# Substitutions in a nanobody against a VapC family toxin

The target is a type II toxin-antitoxin system VapC family toxin from an Actinomycetes bacterium.

Target sequence: MRLLLDTHVAIWFFEDPGLLTNEAREVVEDSANVSYLSAASVWEWALKQALGRISTPTELDAGAVRAGFEELPVTWAHGRAAAALPALHGDPFDRILVAQATLEDLVLLTRDRRVAQYPIATMLA

Starting nanobody, numbered sequentially along the chain: QVQLVESGGGLVQAGGSLRLSCAASGFTDNNRHGYWYRQAPGKEREWVAAIMRRSGYTRYADSVKGRFTISRDNAKNTVYLQMNSLKPEDTAVYYCNVGYIDDDRYLTYYWGQGTQVTVSA

In silico complex, binder last:
Amino acid sequence: MRLLLDTHVAIWFFEDPGLLTNEAREVVEDSANVSYLSAASVWEWALKQALGRISTPTELDAGAVRAGFEELPVTWAHGRAAAALPALHGDPFDRILVAQATLEDLVLLTRDRRVAQYPIATMLA
Amino acid sequence: QVQLVESGGGLVQAGGSLRLSCAASGFTDNNRHGYWYRQAPGKEREWVAAIMRRSGYTRYADSVKGRFTISRDNAKNTVYLQMNSLKPEDTAVYYCNVGYIDDDRYLTYYWGQGTQVTVSA
Repeated sequence: MRLLLDTHVAIWFFEDPGLLTNEAREVVEDSANVSYLSAASVWEWALKQALGRISTPTELDAGAVRAGFEELPVTWAHGRAAAALPALHGDPFDRILVAQATLEDLVLLTRDRRVAQYPIATMLA
Repeated sequence: QVQLVESGGGLVQAGGSLRLSCAASGFTDNNRHGYWYRQAPGKEREWVAAIMRRSGYTRYADSVKGRFTISRDNAKNTVYLQMNSLKPEDTAVYYCNVGYIDDDRYLTYYWGQGTQVTVSA
């Protein structure tokens, strides 16, 4: 499987995998699967840290490197696809992740029920 | 000219089953994700099921998990929704939707006209 972890799922996996569902933890830890971390998630997390909204010093990109995740850059195609999504409300970071999952055929790992209502493949994490 | 045509809707008693079909025409390939949505009277349209273009991986809304099954027949250019153990709250217009990705990676959504499903108590 080719997996995309949303921002909070990635943080939980790096800091305390016991916070994930057993299914989500097992697929991320399975070496047959490829896990991606979006540049959009790195931006979201770094922004929240800079605004004082997040107290943990965790750096998502450093965590992704240690865990062997692949980088997922945000492309022009991802930007266009985010505007084309049929369920149009929500956080711009979430919309980019949904667009990336749609165009790159990824299963999006999320706990957010609003994200799970987009027409994509999701897994409860 | 792209068209999506739904069929298979109708009136059914609670506990019954229906199979919806969505026949696609005007596409040059199968490079599309398949979806079903529904809209009940006085409610917003909601996503029901998805099938991914390459893997065939399926996802369902919590309200229909274990009761509904999405499938695809690429030879017939048709997406199906098998609806079992129907409840009155499943009463809605059901819409076929596809997310088509062209060679330039433009994503376009196409909608069918909808088919009415009515589940009587």

All structures and binding effects here are computed rather than measured, so they may be mistaken.

## Step 1: tyrosine 35 to valine, arginine 53 to isoleucine

Problem: The nanobody's Tyr35 packs against target Pro119 and hydrogen-bonds to its backbone. Its Arg53 forms a salt bridge with target Asp105 and a hydrogen bond to the target's Leu103 backbone. What happens when both become aliphatic?

Solution: The variant is a much poorer predicted binder than its parent, the best design so far. It has no reliable pose, and either substitution could be responsible.

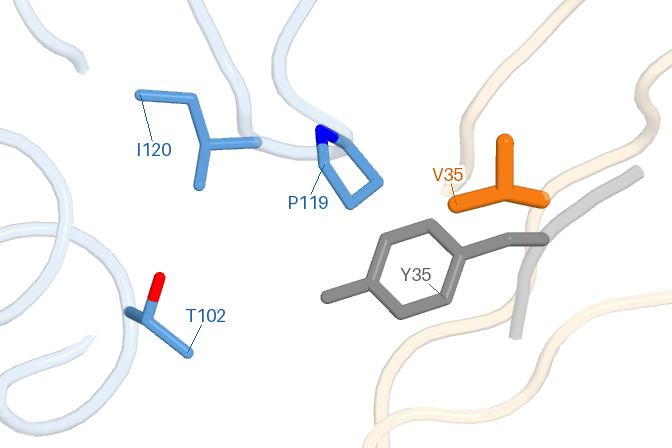
Tyrosine 35 to valine near target Thr102, Pro119 and Ile120, with the old side chain gray, the new one orange and target residues blue. The close-ups each come from a single predicted structure, whose polar contacts are dashed; a bond that most other predictions lack is treated as absent in the text.

## Step 2: tyrosine 35 to leucine

Problem: Can leucine alone replace the nanobody's Tyr35 against target Pro119?

Solution: The modelled interface deteriorates. Leucine still touches the proline but loses the hydrogen bond and offers no flat ring, either of which might matter.

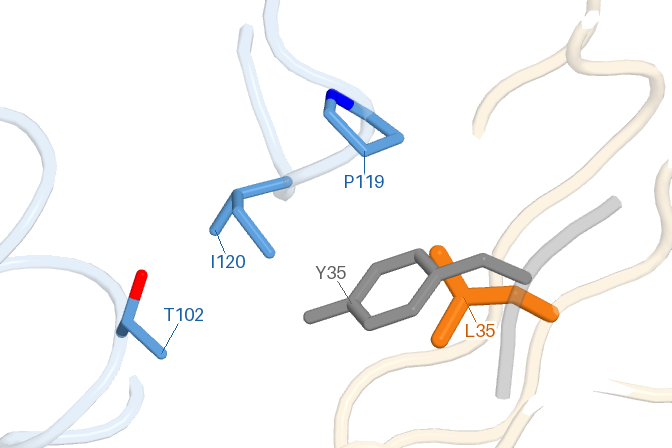
Tyrosine 35 to leucine near target Thr102, Pro119 and Ile120.

## Step 3: isoleucine 101 to lysine, leucine 107 to tyrosine

Problem: In the nanobody's CDR3 loop, Ile101 rests on target Leu103, and Leu107 on target Ala81 and Thr102. How do a charge and a ring fare here?

Solution: The modelled interface deteriorates sharply, leaving no dependable pose. This largely nonpolar patch may disfavor the charge, the bulk or both.

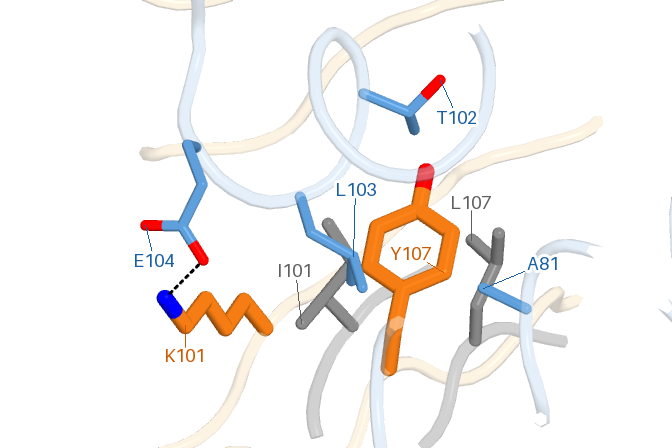
Isoleucine 101 to lysine and leucine 107 to tyrosine near target Ala81, Thr102 and Leu103.

## Step 4: methionine 52 to arginine, arginine 105 to isoleucine

Problem: The nanobody's Met52, in CDR2, lies against target Asp105 and Ala121, while its Arg105 pairs with target Glu104. What follows from adding one positive charge and removing another?

Solution: A far poorer predicted binder results, with no trustworthy pose. Crowding at position 52 and the loss of the salt bridge are both possible causes.

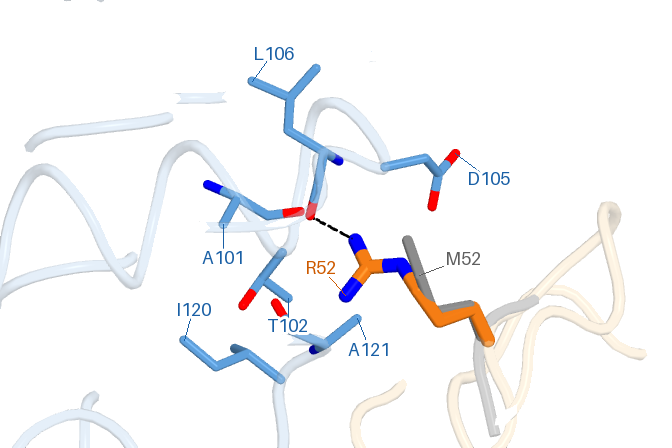
Methionine 52 to arginine near target Asp105, Leu106 and Ala121.

## Step 5: arginine 105 to leucine, leucine 107 to isoleucine

Problem: The nanobody's Arg105 bridges to target Glu104, and its Leu107 meets target Ala81 and Thr102. How does this pair of substitutions fare?

Solution: This is a poorer predicted binder, and its placement is uncertain. Leucine cannot form a salt bridge, but isoleucine's different shape could also be responsible.

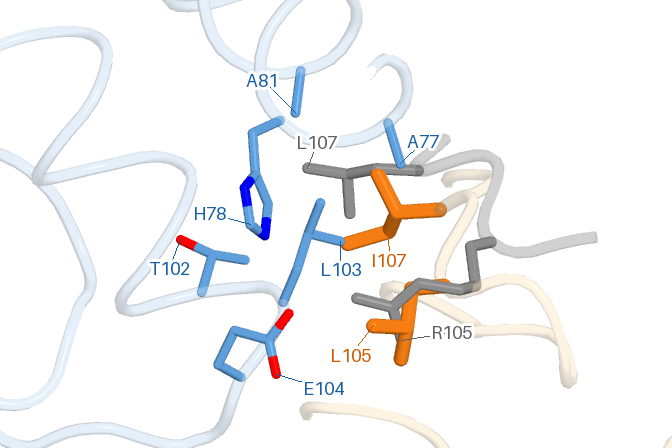
Arginine 105 to leucine and leucine 107 to isoleucine near target Ala81, Thr102 and Glu104.

## Step 6: arginine 59 to glutamate

Problem: The nanobody's Arg59, in CDR2, packs against target Ala121 and Thr122, hydrogen-bonding to the threonine's side chain and backbone. What does reversing its charge do?

Solution: The modelled interface improves, and this variant becomes the parent. Glu59 keeps only the packing on Thr122 and sits near the like charge of target Glu23, so its own contacts do not explain the gain. A small shift in pose may help: nanobody Tyr37 now hydrogen-bonds to the backbone of target Gln117, and nanobody Ile101 reaches target Thr102.

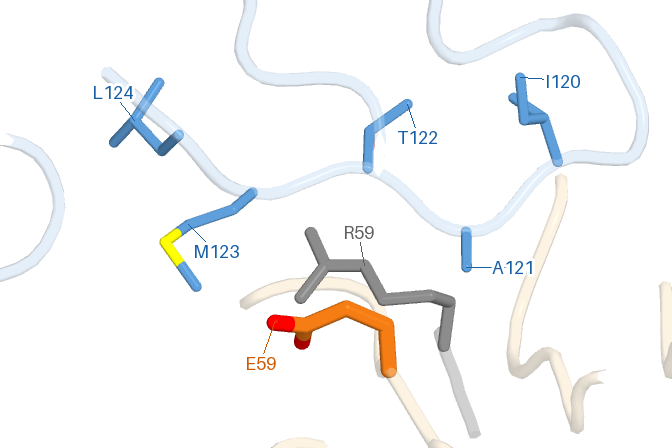
Arginine 59 to glutamate near target Ala121, Thr122 and Met123.

## Step 7: asparagine 97 to leucine, tyrosine 109 to leucine

Problem: At the ends of the nanobody's CDR3, Asn97 only grazes target Pro119, while Tyr109 covers target Ala84, Leu85, Pro86 and Pro119. What do two leucines do here?

Solution: They give a better predicted binder, which becomes the new parent. Leu97 packs on Pro119, and Leu109 keeps both prolines, although nanobody Tyr37 loses its contact with Pro119. Nonpolar packing around that proline plausibly helps, but neither substitution can be credited alone.

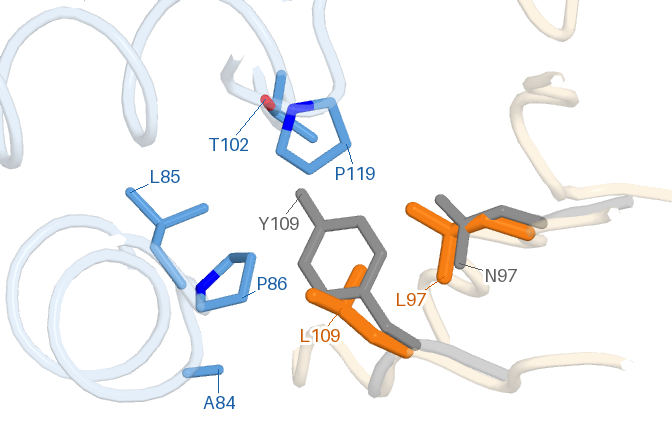
Asparagine 97 to leucine and tyrosine 109 to leucine near target Ala84, Pro86 and Pro119.

## Step 8: tyrosine 57 to valine

Problem: The nanobody's Tyr57, in CDR2, spans target Met1, Val107 and Ala121. What is the effect of a smaller side chain?

Solution: The modelled interface deteriorates. Valine only brushes Val107 and is probably too short to cover this nonpolar surface. New contacts from nanobody Glu59 to target Val107 and Met123, and from nanobody Lys65 to target Glu23, do not compensate.

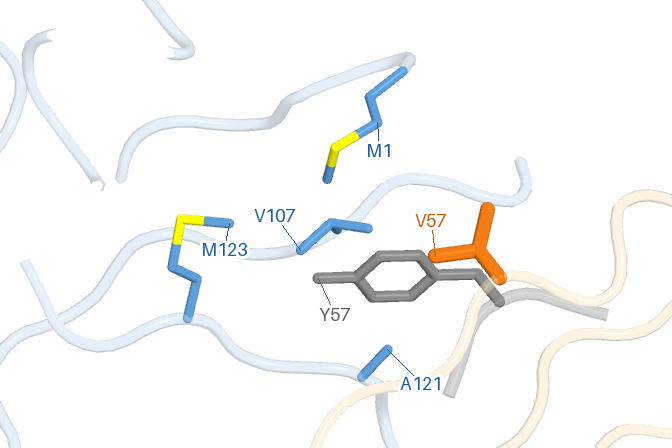
Tyrosine 57 to valine near target Met1, Val107 and Ala121.

## Step 9: leucine 107 to valine

Problem: The nanobody's Leu107 sits on target Ala81 and Thr102. How does valine, one carbon smaller, compare?

Solution: It makes a much poorer predicted binder, without a credible pose. The site seems to need leucine's reach or shape.

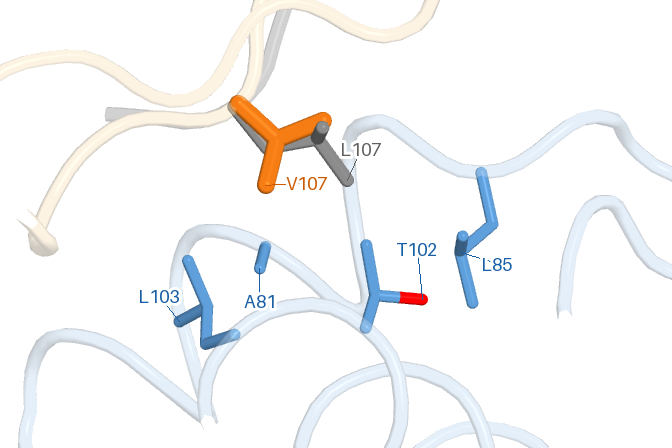
Leucine 107 to valine near target Ala81, Thr102 and Leu103.

## Step 10: histidine 33 to valine, isoleucine 101 to threonine

Problem: The nanobody's His33, in CDR1, hydrogen-bonds to the backbone of target Thr102, and its Ile101 packs on target Thr102 and Leu103. What happens when both shrink?

Solution: The modelled interface deteriorates greatly, and no pose is convincing. Valine cannot make the side-chain hydrogen bond and threonine offers less nonpolar surface, so either may contribute.

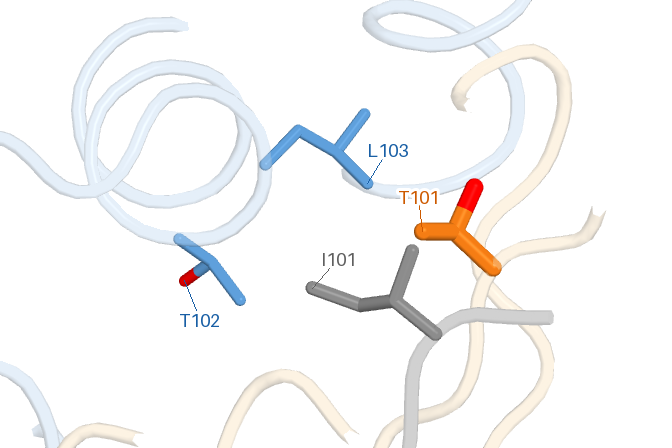
Isoleucine 101 to threonine near target Thr102 and Leu103.

## Step 11: leucine 107 to isoleucine

Problem: With nothing else changed, can an isomer replace the nanobody's Leu107 against target Ala81 and Thr102?

Solution: The result is a far poorer predicted binder that cannot be placed reliably. Isoleucine matches leucine's size but, like valine, branches next to the backbone, which suggests that shape matters here.

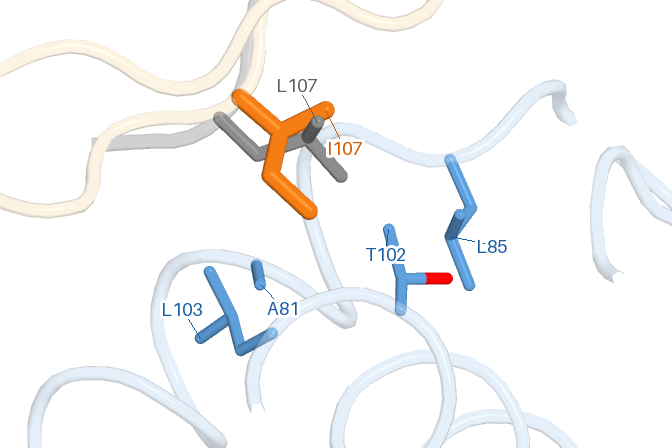
Leucine 107 to isoleucine near target Ala81, Thr102 and Leu103.

## Step 12: tyrosine 35 to leucine in the current parent

Problem: The nanobody's Tyr35 now packs on target Ile120 as well as Pro119, and still hydrogen-bonds to the proline's backbone. How does leucine fare in this setting?

Solution: Here the modelled interface deteriorates steeply. Leucine retains only the packing on Pro119, so the lost reach to Ile120 may account for the larger penalty.

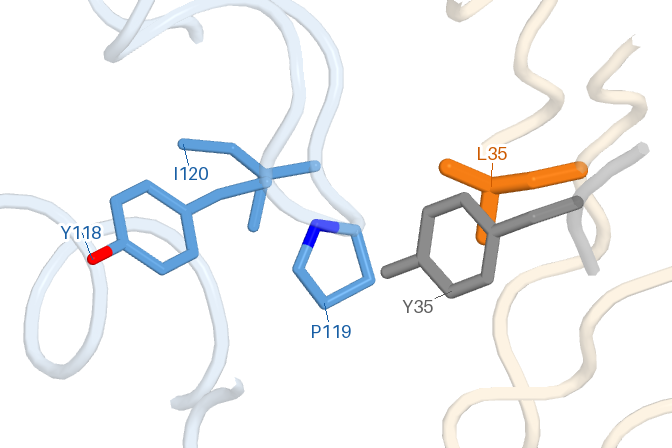
Tyrosine 35 to leucine near target Tyr118, Pro119 and Ile120.

## Step 13: tyrosine 35 to isoleucine, tyrosine 106 to phenylalanine

Problem: The nanobody's Tyr35 contacts target Pro119 and Ile120, and its Tyr106 leans on target Arg80. What comes of replacing both?

Solution: The pair makes a much poorer predicted binder. Phe106 keeps Arg80, but Ile35 loses Ile120 and the hydrogen bond. Nanobody Trp47 also lets go of target Gln117, though nanobody Tyr37 gains packing there. Position 35 is the likelier cause, although it is not isolated.

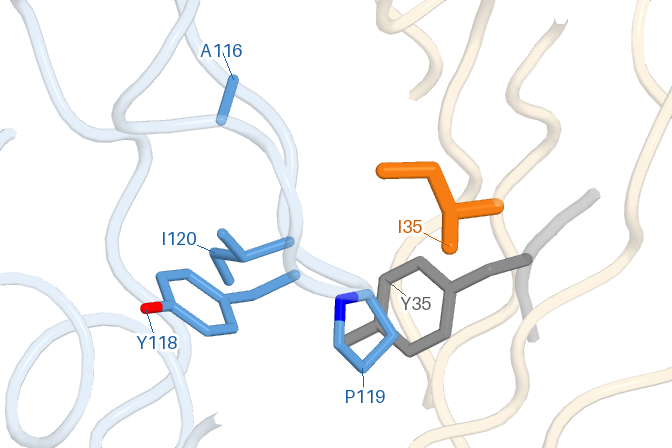
Tyrosine 35 to isoleucine near target Tyr118, Pro119 and Ile120.

## Step 14: histidine 33 to tyrosine, tyrosine 35 to arginine

Problem: The nanobody's His33 and Tyr35 hydrogen-bond to the backbone of target Thr102 and Pro119, respectively. Can other hydrogen-bond donors serve?

Solution: The modelled interface deteriorates severely, with no well-defined pose. Added bulk at position 33 or a charge beside the proline could explain this.

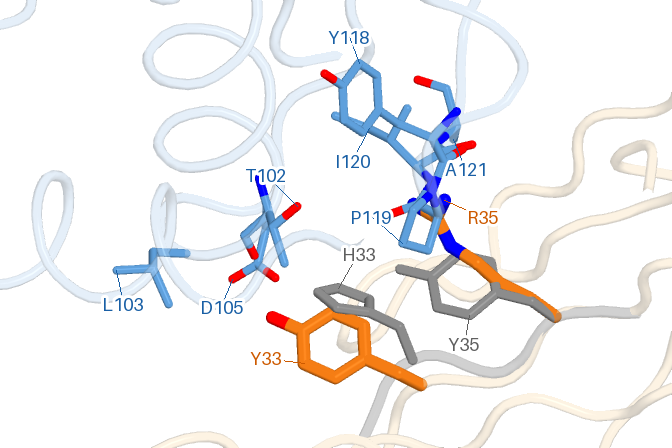
Histidine 33 to tyrosine and tyrosine 35 to arginine, laid onto the parent's pose near target Thr102, Pro119 and Ile120.

## Step 15: tyrosine 35 to phenylalanine

Problem: The nanobody's Tyr35 both packs on target Pro119 and Ile120 and hydrogen-bonds to the proline's backbone. What does removing just its hydroxyl do?

Solution: The modelled interface is essentially unchanged, and the parent is kept. Phenylalanine loses the hydrogen bond but still packs on both residues, implying that the ring is what counts.

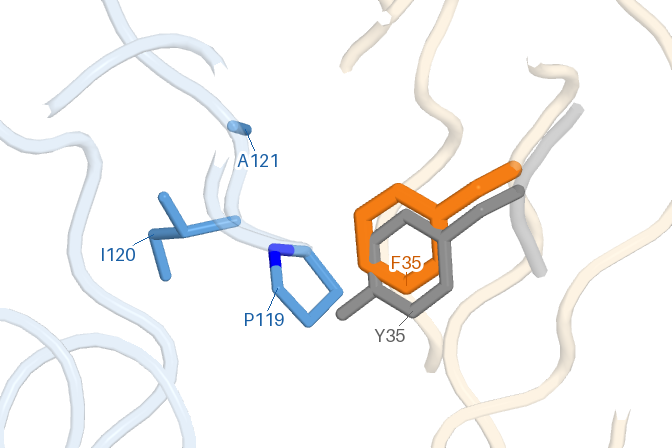
Tyrosine 35 to phenylalanine near target Pro119, Ile120 and Ala121.

## Step 16: glutamate 59 to isoleucine, leucine 107 to isoleucine

Problem: The nanobody's Glu59 touches target Thr122, and its Leu107 touches target Ala81 and Thr102. How do two isoleucines compare?

Solution: This variant is a far poorer predicted binder. Ile59 adds target Val107 and Ala121, Ile107 adds target Leu103, and nanobody Lys65 pairs with target Glu23. However, nanobody Trp47 loses target Gln117, nanobody Arg54 loses its salt bridge to target Asp105, and nanobody Arg105 approaches the like charge of target Arg80. Given step 11, Ile107 may be enough to explain the decline.

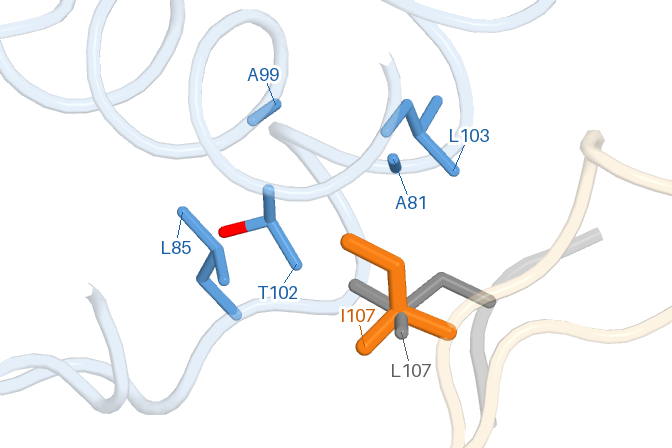
Leucine 107 to isoleucine near target Ala81, Thr102 and Leu103.

## What the target wants

The best design comes from step 7 and carries arginine 59 to glutamate, asparagine 97 to leucine and tyrosine 109 to leucine. It is a much better predicted binder than the starting nanobody, with moderate confidence in its modelled interface.

Final nanobody: QVQLVESGGGLVQAGGSLRLSCAASGFTDNNRHGYWYRQAPGKEREWVAAIMRRSGYTEYADSVKGRFTISRDNAKNTVYLQMNSLKPEDTAVYYCLVGYIDDDRYLTLYWGQGTQVTVSA

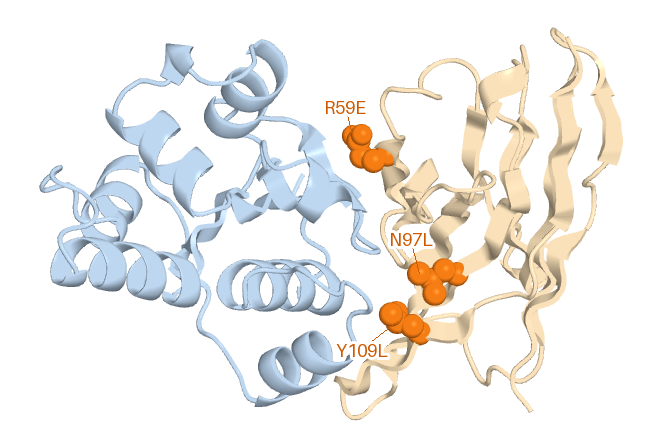
The final complex, with the target pale blue, the nanobody pale orange and the side chains that differ from the start as orange spheres.

The predictions favor nonpolar side chains of the proper shape. The nanobody needs an aromatic ring at 35 against target Pro119 and Ile120, leucine at 107 against target Ala81 and Thr102, and a broad side chain such as tyrosine at 57 over target Met1, Val107 and Ala121. Leucines at 97 and 109 are favored as a pair around target Pro119. Glutamate is preferred to arginine at 59, for unclear reasons.

The best design also keeps nanobody His33 and Ile101 at target Thr102, and nanobody Met52 at target Ala121. Its Arg53 and Arg54 pair with target Asp105, and its Arg105 with target Glu104. None of these was changed alone, so retaining them is a precaution.

The predictions argue against aliphatic side chains at nanobody position 35, valine at 57, and valine or isoleucine at 107, however conservative those last substitutions look.